# Tuning a nanobody against the ribonuclease VapC

A phenylalanine sits at the heart of this site on ribonuclease VapC from Chloroflexota, in a hydrophobic patch formed by helices and rimmed with charged residues. The binder is a nanobody, numbered sequentially along its chain. All structures and outcomes here are model predictions, and none comes from an experiment.

Target sequence: MTYLLDTCVISEFTRRQPNERVVRWLSEADEDTLYLSVLSIGEIQHGIERLENSPRKEDLRHWLENDLILRFDKRILPLDVPTLLVWGELIGKLEREGRKLPAFDGLIAATALAHDLAIVTRNTVDFEPAGVRVFNPWEEG

Starting nanobody: QVQLQESGGGLVQPGGSLRLSCAASGSTAKPWKWGWYRQPPGKQREWVATILLLGLSDYADSVKGRFAISRDNAKNTVYLQMNDLKPEDTAVYYCNAELAGDESWGQGTQVTVSS

This is the structural model for those sequences.
């Protein structure tokens, strides 16, 4: 099975004491089956840049650019035309049903659908309207 | 149980460099945290550096800028690149690995910085 990691999974591993179930799941996963969205890179950058200036902030900047991005390399999925066509179809269907999905969640869900990935996240309810496979390692790991 | 084996220690002149390696065996799971520690002659073991599963690292002030920790998850191995070595870096260096709820230590490798 191949997985799209939501931002919260990555952020867990910047903590001093990450959740043991998440640790176990990610430690046992084959890295070649793990993907990121370009949106997660942007969210991580945003989270770093809003911090007060400090050596910690500089360490996180270095980590993002020289470790995380390079480690995933070709497994960072873009928002390309095929993905956005899936997004348009998904959002259009939901709107006809009177349902709404926040923009970032919709784009993440469309990425997962376009590439046949399961979403790994703490916030499974956020993706429920999209009908995408979801896995919560905080509970299931 | 995970078993750890350090290598790469030796005798080097001040200003020189060494690269330590530590390989884990006995498990297919990747340690979520690797650490390097050292014990100078006649002193207590002290922390040197740490690296987390996705590459975030941290260093003791005494080695920051001179040492670099890295990991290769495919080989289940951690490295410590030691540059601009000083006599006070002389110590037995130990690697440490944490898997979920479990901790292992290597047997140590000697680093000696002397003329």
């Amino acid at each position: 099975m191949t997985y799209l990691l939501d931002t919260c999974v990555i952020s867990e591993f910047t903590r001093r004491q990450p959740n043991e179930r998440v640790v176990r799941w990610l430690s046992e996963a084959d890295e070649d089956t793990l993907y990121l969205s370009v949106l997660s890179i942007g969210e991580i950058q945003h989270g770093i840049e809003r911090l007060e200036n400090s050596p910690r902030k500089e360490d996180l900047r270095h980590w993002l650019e020289n470790d995380l991005i390079l480690r995933f390399d070709k497994r960072i999925l873009p928002l390309d035309v095929p993905t956005l066509l899936v997004w348009g179809e998904l959002i259009g269907k939901l709107e006809r049903e009177g349902r709404k999905l926040p923009a970032f969640d919709g784009l993440i869900a469309a990425t997962a659908l376009a590439h046949d990935l399961a979403i790994v996240t703490r916030n499974t309810v956020d993706f429920e309207p999209a009908g995408v496979r979801v896995f919560n390692p905080w509970e299931e790991g | 149980q995970v078993q750890l084996q350090e290598s790469g220690g030796g005798l080097v002149q001040p200003g020189g460099s060494l690269r330590l390696s530590c390989a884990a065996s006995g498990s297919t799971a990747k340690p979520w945290k690797w650490g390097w520690y050292r014990q100078p002659p006649g002193k207590q073991r002290e922390w040197v550096a740490t690296i987390l599963l996705l590459g975030l690292s941290d260093y003791a002030d005494s080695v920051k800028g001179r040492f670099a920790i890295s990991r290769d998850n495919a080989k289940n191995t951690v490295y410590l690149q030691m540059n601009d070595l000083k006599p006070e870096d002389t110590a037995v260096y130990y690697c440490n690995a944490e898997l979920a709820g479990d901790e292992s230590w290597g047997q140590g490798t000697q680093v000696t910085v002397s003329s």

That phenylalanine is target F13. At the start, binder L53 and L54 in CDR2 lie against it, while nearby L56 rests on target T14, L60 and W63. In CDR1, binder K30 hydrogen-bonds to target S27 and A29, and W32 covers target P18 and V23. Every mutation below is in the binder, and each variant is compared with the current lead, the best design up to that point.

## W32F+G55N

W32F+G55N yields a binder predicted to grip the target far less firmly than the starting design. Beforehand, W32 lies on target P18 and V23, and G55 in CDR2 grazes target W63, D67 and R71. The variant has no reliable pose. A smaller ring could cover less surface and asparagine could crowd the loop, but this pair cannot separate the two effects. Neither is kept.

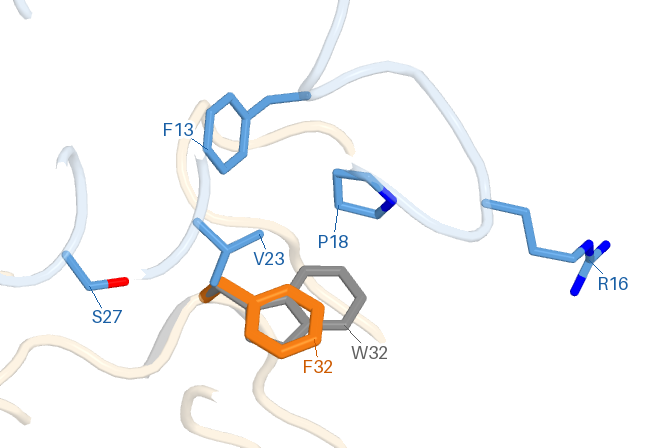
W32F is overlaid on the earlier pose near target F13, P18 and V23, with the old side chain gray, the new one orange and target residues blue. Here and below, any dashes link polar atoms that lie close in one sampled model; a bond that most other predictions lack is treated as absent in the text.

## K30R

If K30R is applied, predicted binding goes down. Arginine retains the main-chain hydrogen bonds to target S27 and reaches the backbone of target L26 and A29, but gives up lysine's packing against target S27 and E31. That loss may explain the drop, and the starting design remains the current lead.

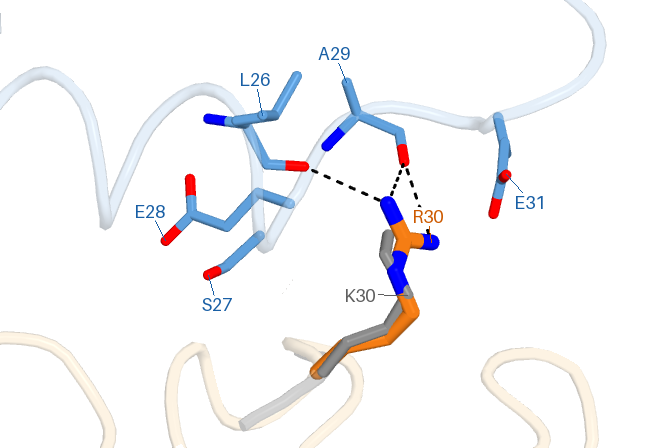
K30R is shown beside target L26, S27, A29 and E31.

## W34F

The model suggests that W34F enhances recognition of the target. Neither ring at this CDR1 position makes a lasting target contact, and binder A100 even loses its contact with target R24. The contacts do not explain the gain, though an indirect effect on loop shape is possible. W34F is carried forward.

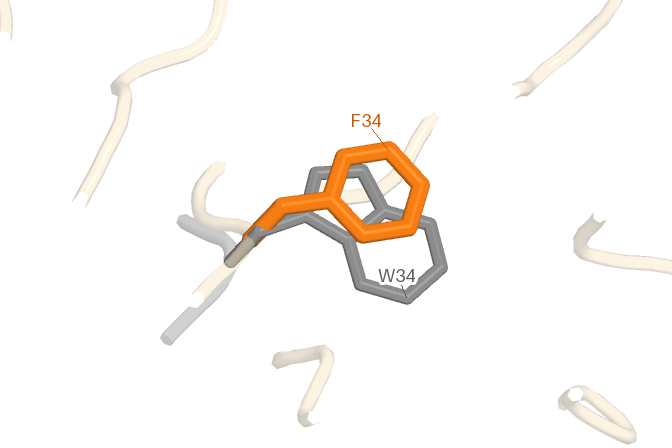
W34F is shown with no target residue near enough to draw.

## L53E

L53E gives a much weaker predicted grip than the current lead. Leucine sits against target F13 and L26, whereas the glutamate variant cannot be placed with confidence. A carboxylate is probably costly to bury on those nonpolar side chains, and nearby target E31 may repel it. Leucine stays.

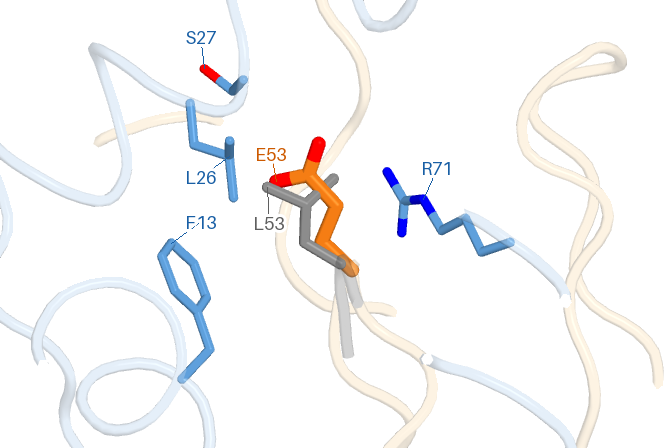
L53E is shown with target F13, L26, S27 and R71.

## G55N

With G55N alone, computed binding falls sharply. Glycine only brushes target W63, D67 and R71, yet replacing it leaves no dependable pose. The loop may need glycine's backbone freedom, or there may be no room for a side chain. This mutation is dropped. It could also account for the W32F+G55N result, which leaves the effect of W32F unknown.

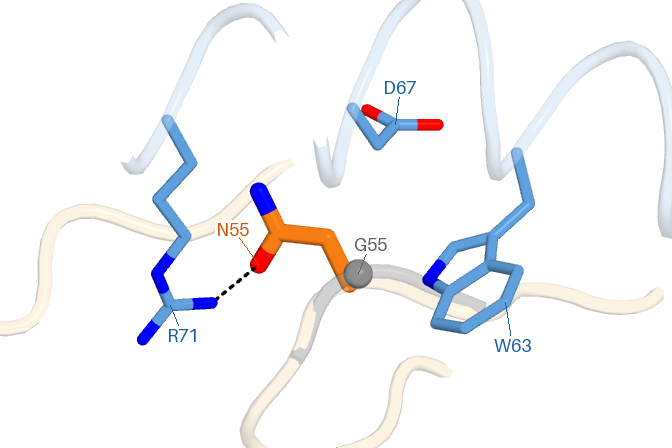
G55N is shown next to target W63, D67 and R71.

## K30T+L54G

The model suggests that K30T+L54G severely hinders recognition. In the current lead, K30 hydrogen-bonds to target S27 and A29, while L54 nestles among target I10, F13 and L26 and bonds through its backbone to target W63. No convincing pose emerges for the variant. Glycine removes a hydrophobic anchor and threonine lacks lysine's reach, so either could be responsible. Both are discarded.

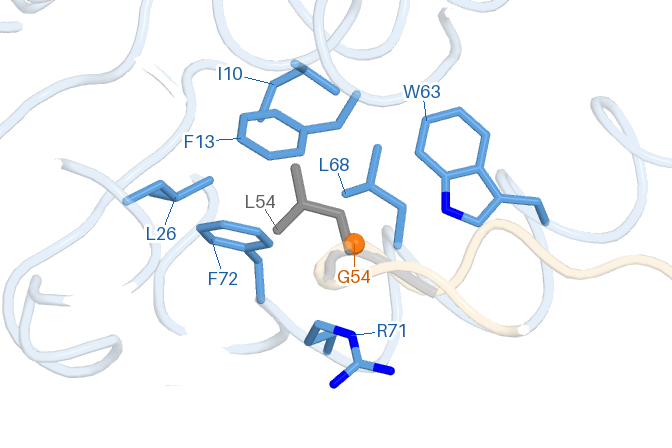
L54G is overlaid on the earlier pose among target I10, F13, L26 and W63.

## A29S+K30I+L52G

A29S+K30I+L52G yields a binder expected to hold the target far less firmly. Originally, binder A29 touches target E28, K30 bonds to target S27 and A29, and L52 skims target F13 and R15.

In the variant the nanobody shifts. Its I30 lies on target R16, S29 grazes target R16, P55 and R56, and G52 just reaches target D67. Isoleucine has no side-chain hydrogen-bond donor, which may help release CDR1 from its original place, although no single mutation is isolated. The current lead stands.

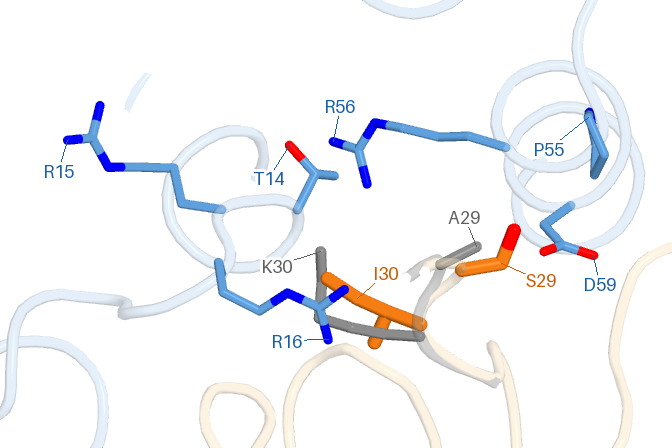
K30I and A29S are shown near target R16, P55 and R56, with the old binder laid onto the new pose.

## L53F+L54Y+L99K

If L53F+L54Y+L99K is applied, modelled binding drops steeply. L53 and L54 normally share target F13 and L26, while L99 in CDR3 makes only glancing contact with target S27. The variant has no trustworthy pose. Adjacent rings may overfill the patch, or the tyrosine hydroxyl may be buried without a partner, and an effect of the lysine cannot be excluded. None is retained.

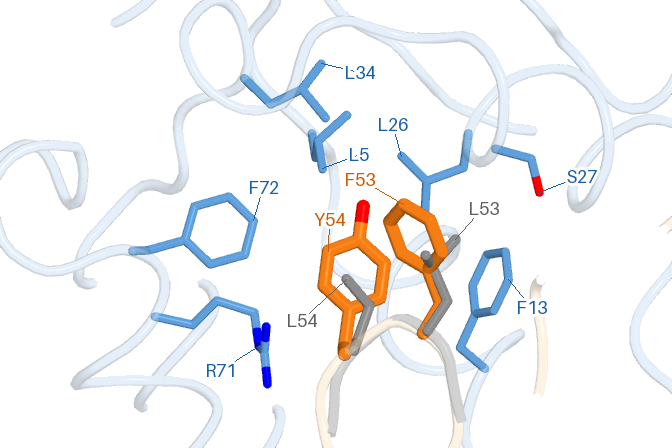
L54Y and L53F are overlaid on the earlier pose near target L5, F13, L26 and F72.

## L53A+L56F

The model suggests that L53A+L56F hinders recognition. Alanine still touches target F13 but no longer reaches L26. F56 keeps leucine's contacts with target T14, L60 and W63 and adds D59. Elsewhere, binder L54 gains target F72 and A100 regains target R24, while K30 loses a hydrogen bond to the target S27 backbone. The added contacts apparently fail to offset the losses, and the pair is set aside.

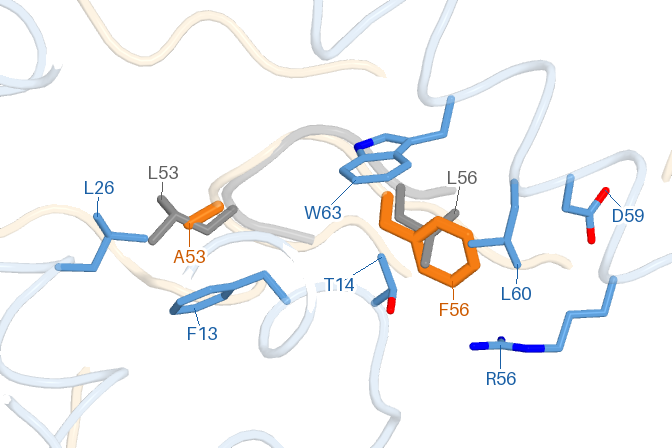
L56F and L53A are shown with target F13, T14, L26, D59, L60 and W63.

## L53H

L53H produces a far looser predicted grip than the current lead. Leucine's fit against target F13 and L26 gives way to a complex that cannot be modelled reliably. Histidine is polar and fairly rigid, so it probably makes a poor substitute for an aliphatic chain on this surface. It is not kept.

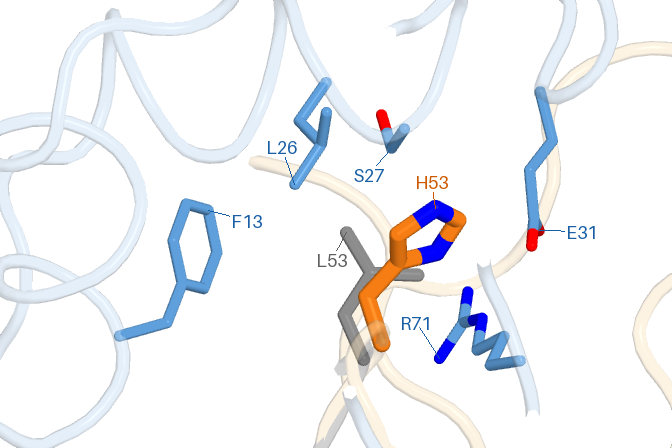
L53H is shown beside target F13, L26 and E31.

## A100P

With A100P, predicted binding goes up. In the current lead this CDR3 alanine has no persistent target contact, whereas proline settles against target V23 and R24. Its ring offers nonpolar surface to that helix and may also stiffen the loop in a useful shape. A100P joins W34F in the current lead.

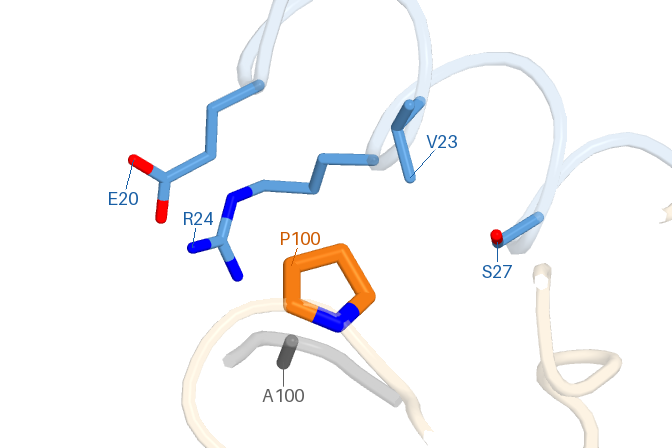
A100P is shown against target E20, V23, R24 and S27.

## K30R+S57A+E98Q

The model suggests that K30R+S57A+E98Q improves recognition. R30 keeps hydrogen bonds to target S27 and A29 and reaches the backbone of target L26, while binder L54 picks up target F72. Positions 57 in CDR2 and 98 in CDR3 have no stable target contact before or after.

Since K30R alone is unfavorable in the starting design, the gain may come from its companions or from the changed background. Removing a negative charge with E98Q might suit the acidic rim of the site, but that is untested on its own. All three mutations are carried forward.

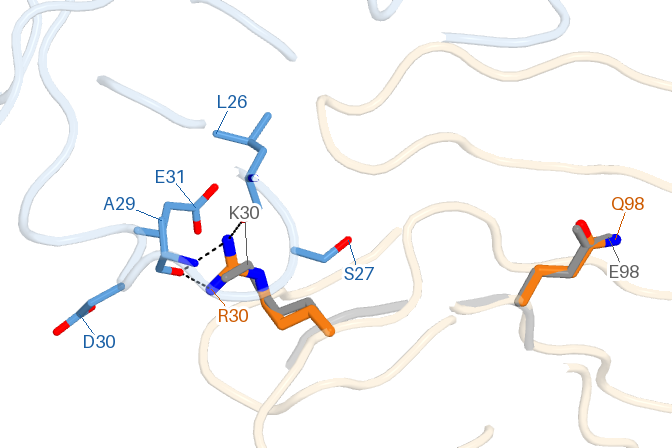
K30R and E98Q are shown with target L26, S27, A29 and E31.

## L52E

L52E yields a binder predicted to grip less firmly than the current lead. This CDR2 leucine lightly touches target F13 and R15, and glutamate makes similarly faint contact with target F13 and W63. Such marginal contacts explain little, though a charge at the edge of the hydrophobic patch is a plausible cost. L52 stays.

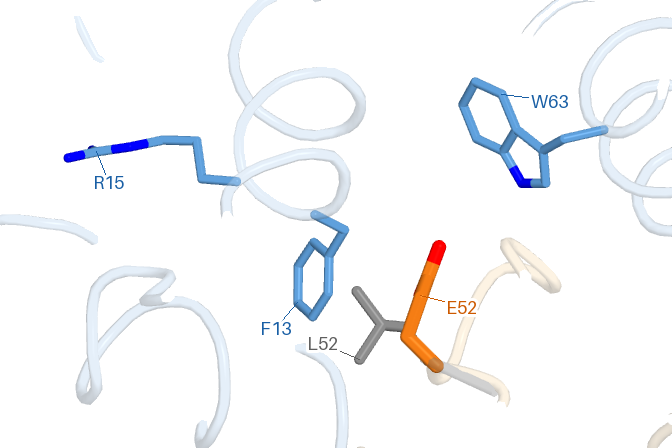
L52E is shown near target F13, R15 and W63.

## L53R+L54F

If L53R+L54F is applied, computed binding rises. R53 gives up target L26 but still lies against F13 and forms a salt bridge with target E31. F54 preserves leucine's contacts with target I10, F13, L26 and F72 and the backbone hydrogen bond to W63, and it also reaches target L5. Meanwhile, binder A29 leaves target E28, and R30 loses a backbone hydrogen bond to target S27.

Arginine can lay its aliphatic stem on a ring while carrying its charge out to an acid, which may be why it is accommodated where glutamate and histidine are not. Phenylalanine appears to fill the pocket more completely. The credit belongs to the pair, and both enter the current lead.

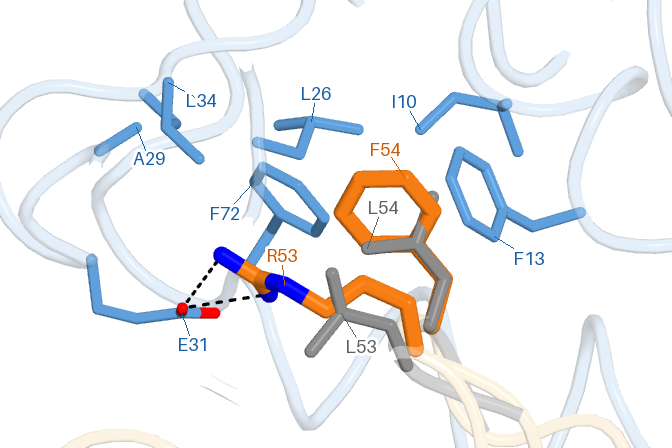
L54F and L53R are shown among target I10, F13, L26, E31 and F72.

## F54M

The model suggests that F54M weakens recognition. Methionine maintains the contacts with target I10, F13, L26, F72 and W63 but falls short of L5, while binder R53 gains contact with target L26. This single change supports the idea that a rigid, nonpolar ring fills the pocket better than a flexible chain. F54 stays.

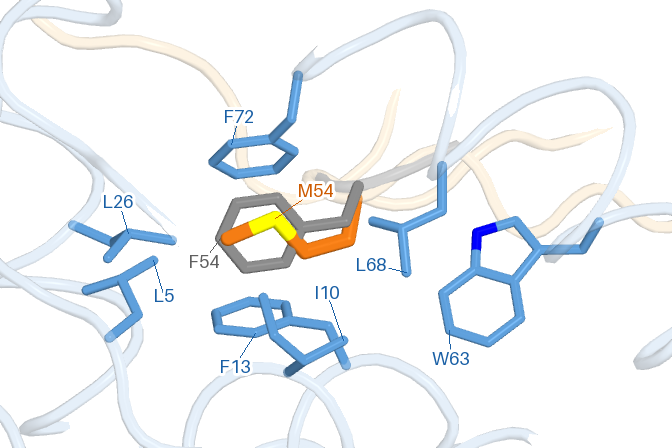
F54M is shown with target L5, I10, F13, L26 and F72.

## L56T

L56T leaves the binder with a much weaker predicted hold on the target. Leucine spans target T14, L60 and W63, and with threonine no credible pose is found. A shorter, polar, beta-branched side chain probably cannot cover that largely nonpolar surface. The mutation is dropped.

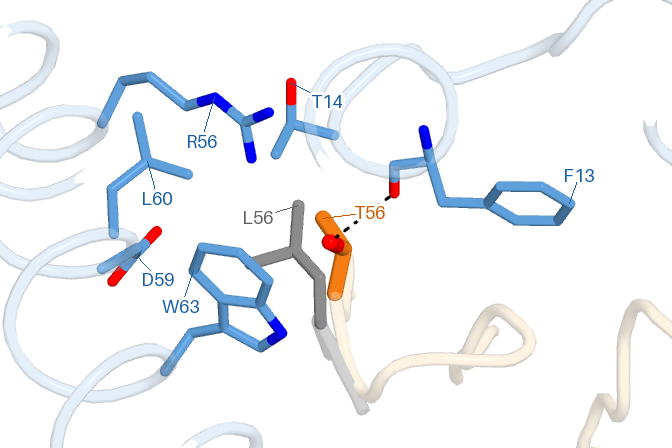
L56T is shown beside target T14, L60 and W63.

## The final design

The best design overall carries K30R+W34F+L53R+L54F+S57A+E98Q+A100P. It is predicted to bind far better than the starting nanobody, and its interface is modelled with confidence.

Final sequence: QVQLQESGGGLVQPGGSLRLSCAASGSTARPWKFGWYRQPPGKQREWVATILRFGLADYADSVKGRFAISRDNAKNTVYLQMNDLKPEDTAVYYCNAQLPGDESWGQGTQVTVSS

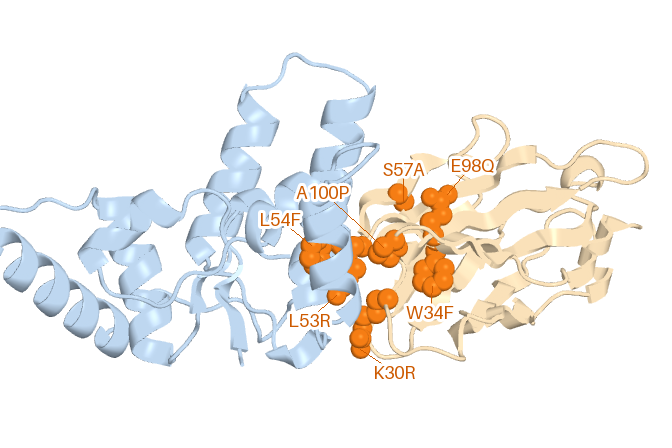
The whole final complex is shown with the target pale blue, the binder pale orange and the side chains that differ from the start as orange spheres.

## What this target wants from a binder

The predictions favor an interface built on CDR2 around target F13. Binder position 54 does best with a large nonpolar side chain, phenylalanine among those tried, in the pocket lined by target L5, I10, L26 and F72. Position 53 needs an aliphatic stretch against target F13, supplied by leucine or, alongside F54, by an arginine that also reaches target E31. Glycine is favored at 55, and leucine at 56 to cover target T14, L60 and W63.

Around that core, the models favor a long, basic hydrogen-bond donor at binder position 30, facing the target backbone near S27 and A29, and proline at 100 against target V23 and R24. Binder W32 covers target Q17, P18 and V23, although it is never varied alone. Phenylalanine is preferred at 34 despite having no steady contact.

The predictions argue against glutamate at binder position 52 or 53, histidine at 53, asparagine at 55, and smaller side chains such as methionine in place of F54 or threonine in place of L56.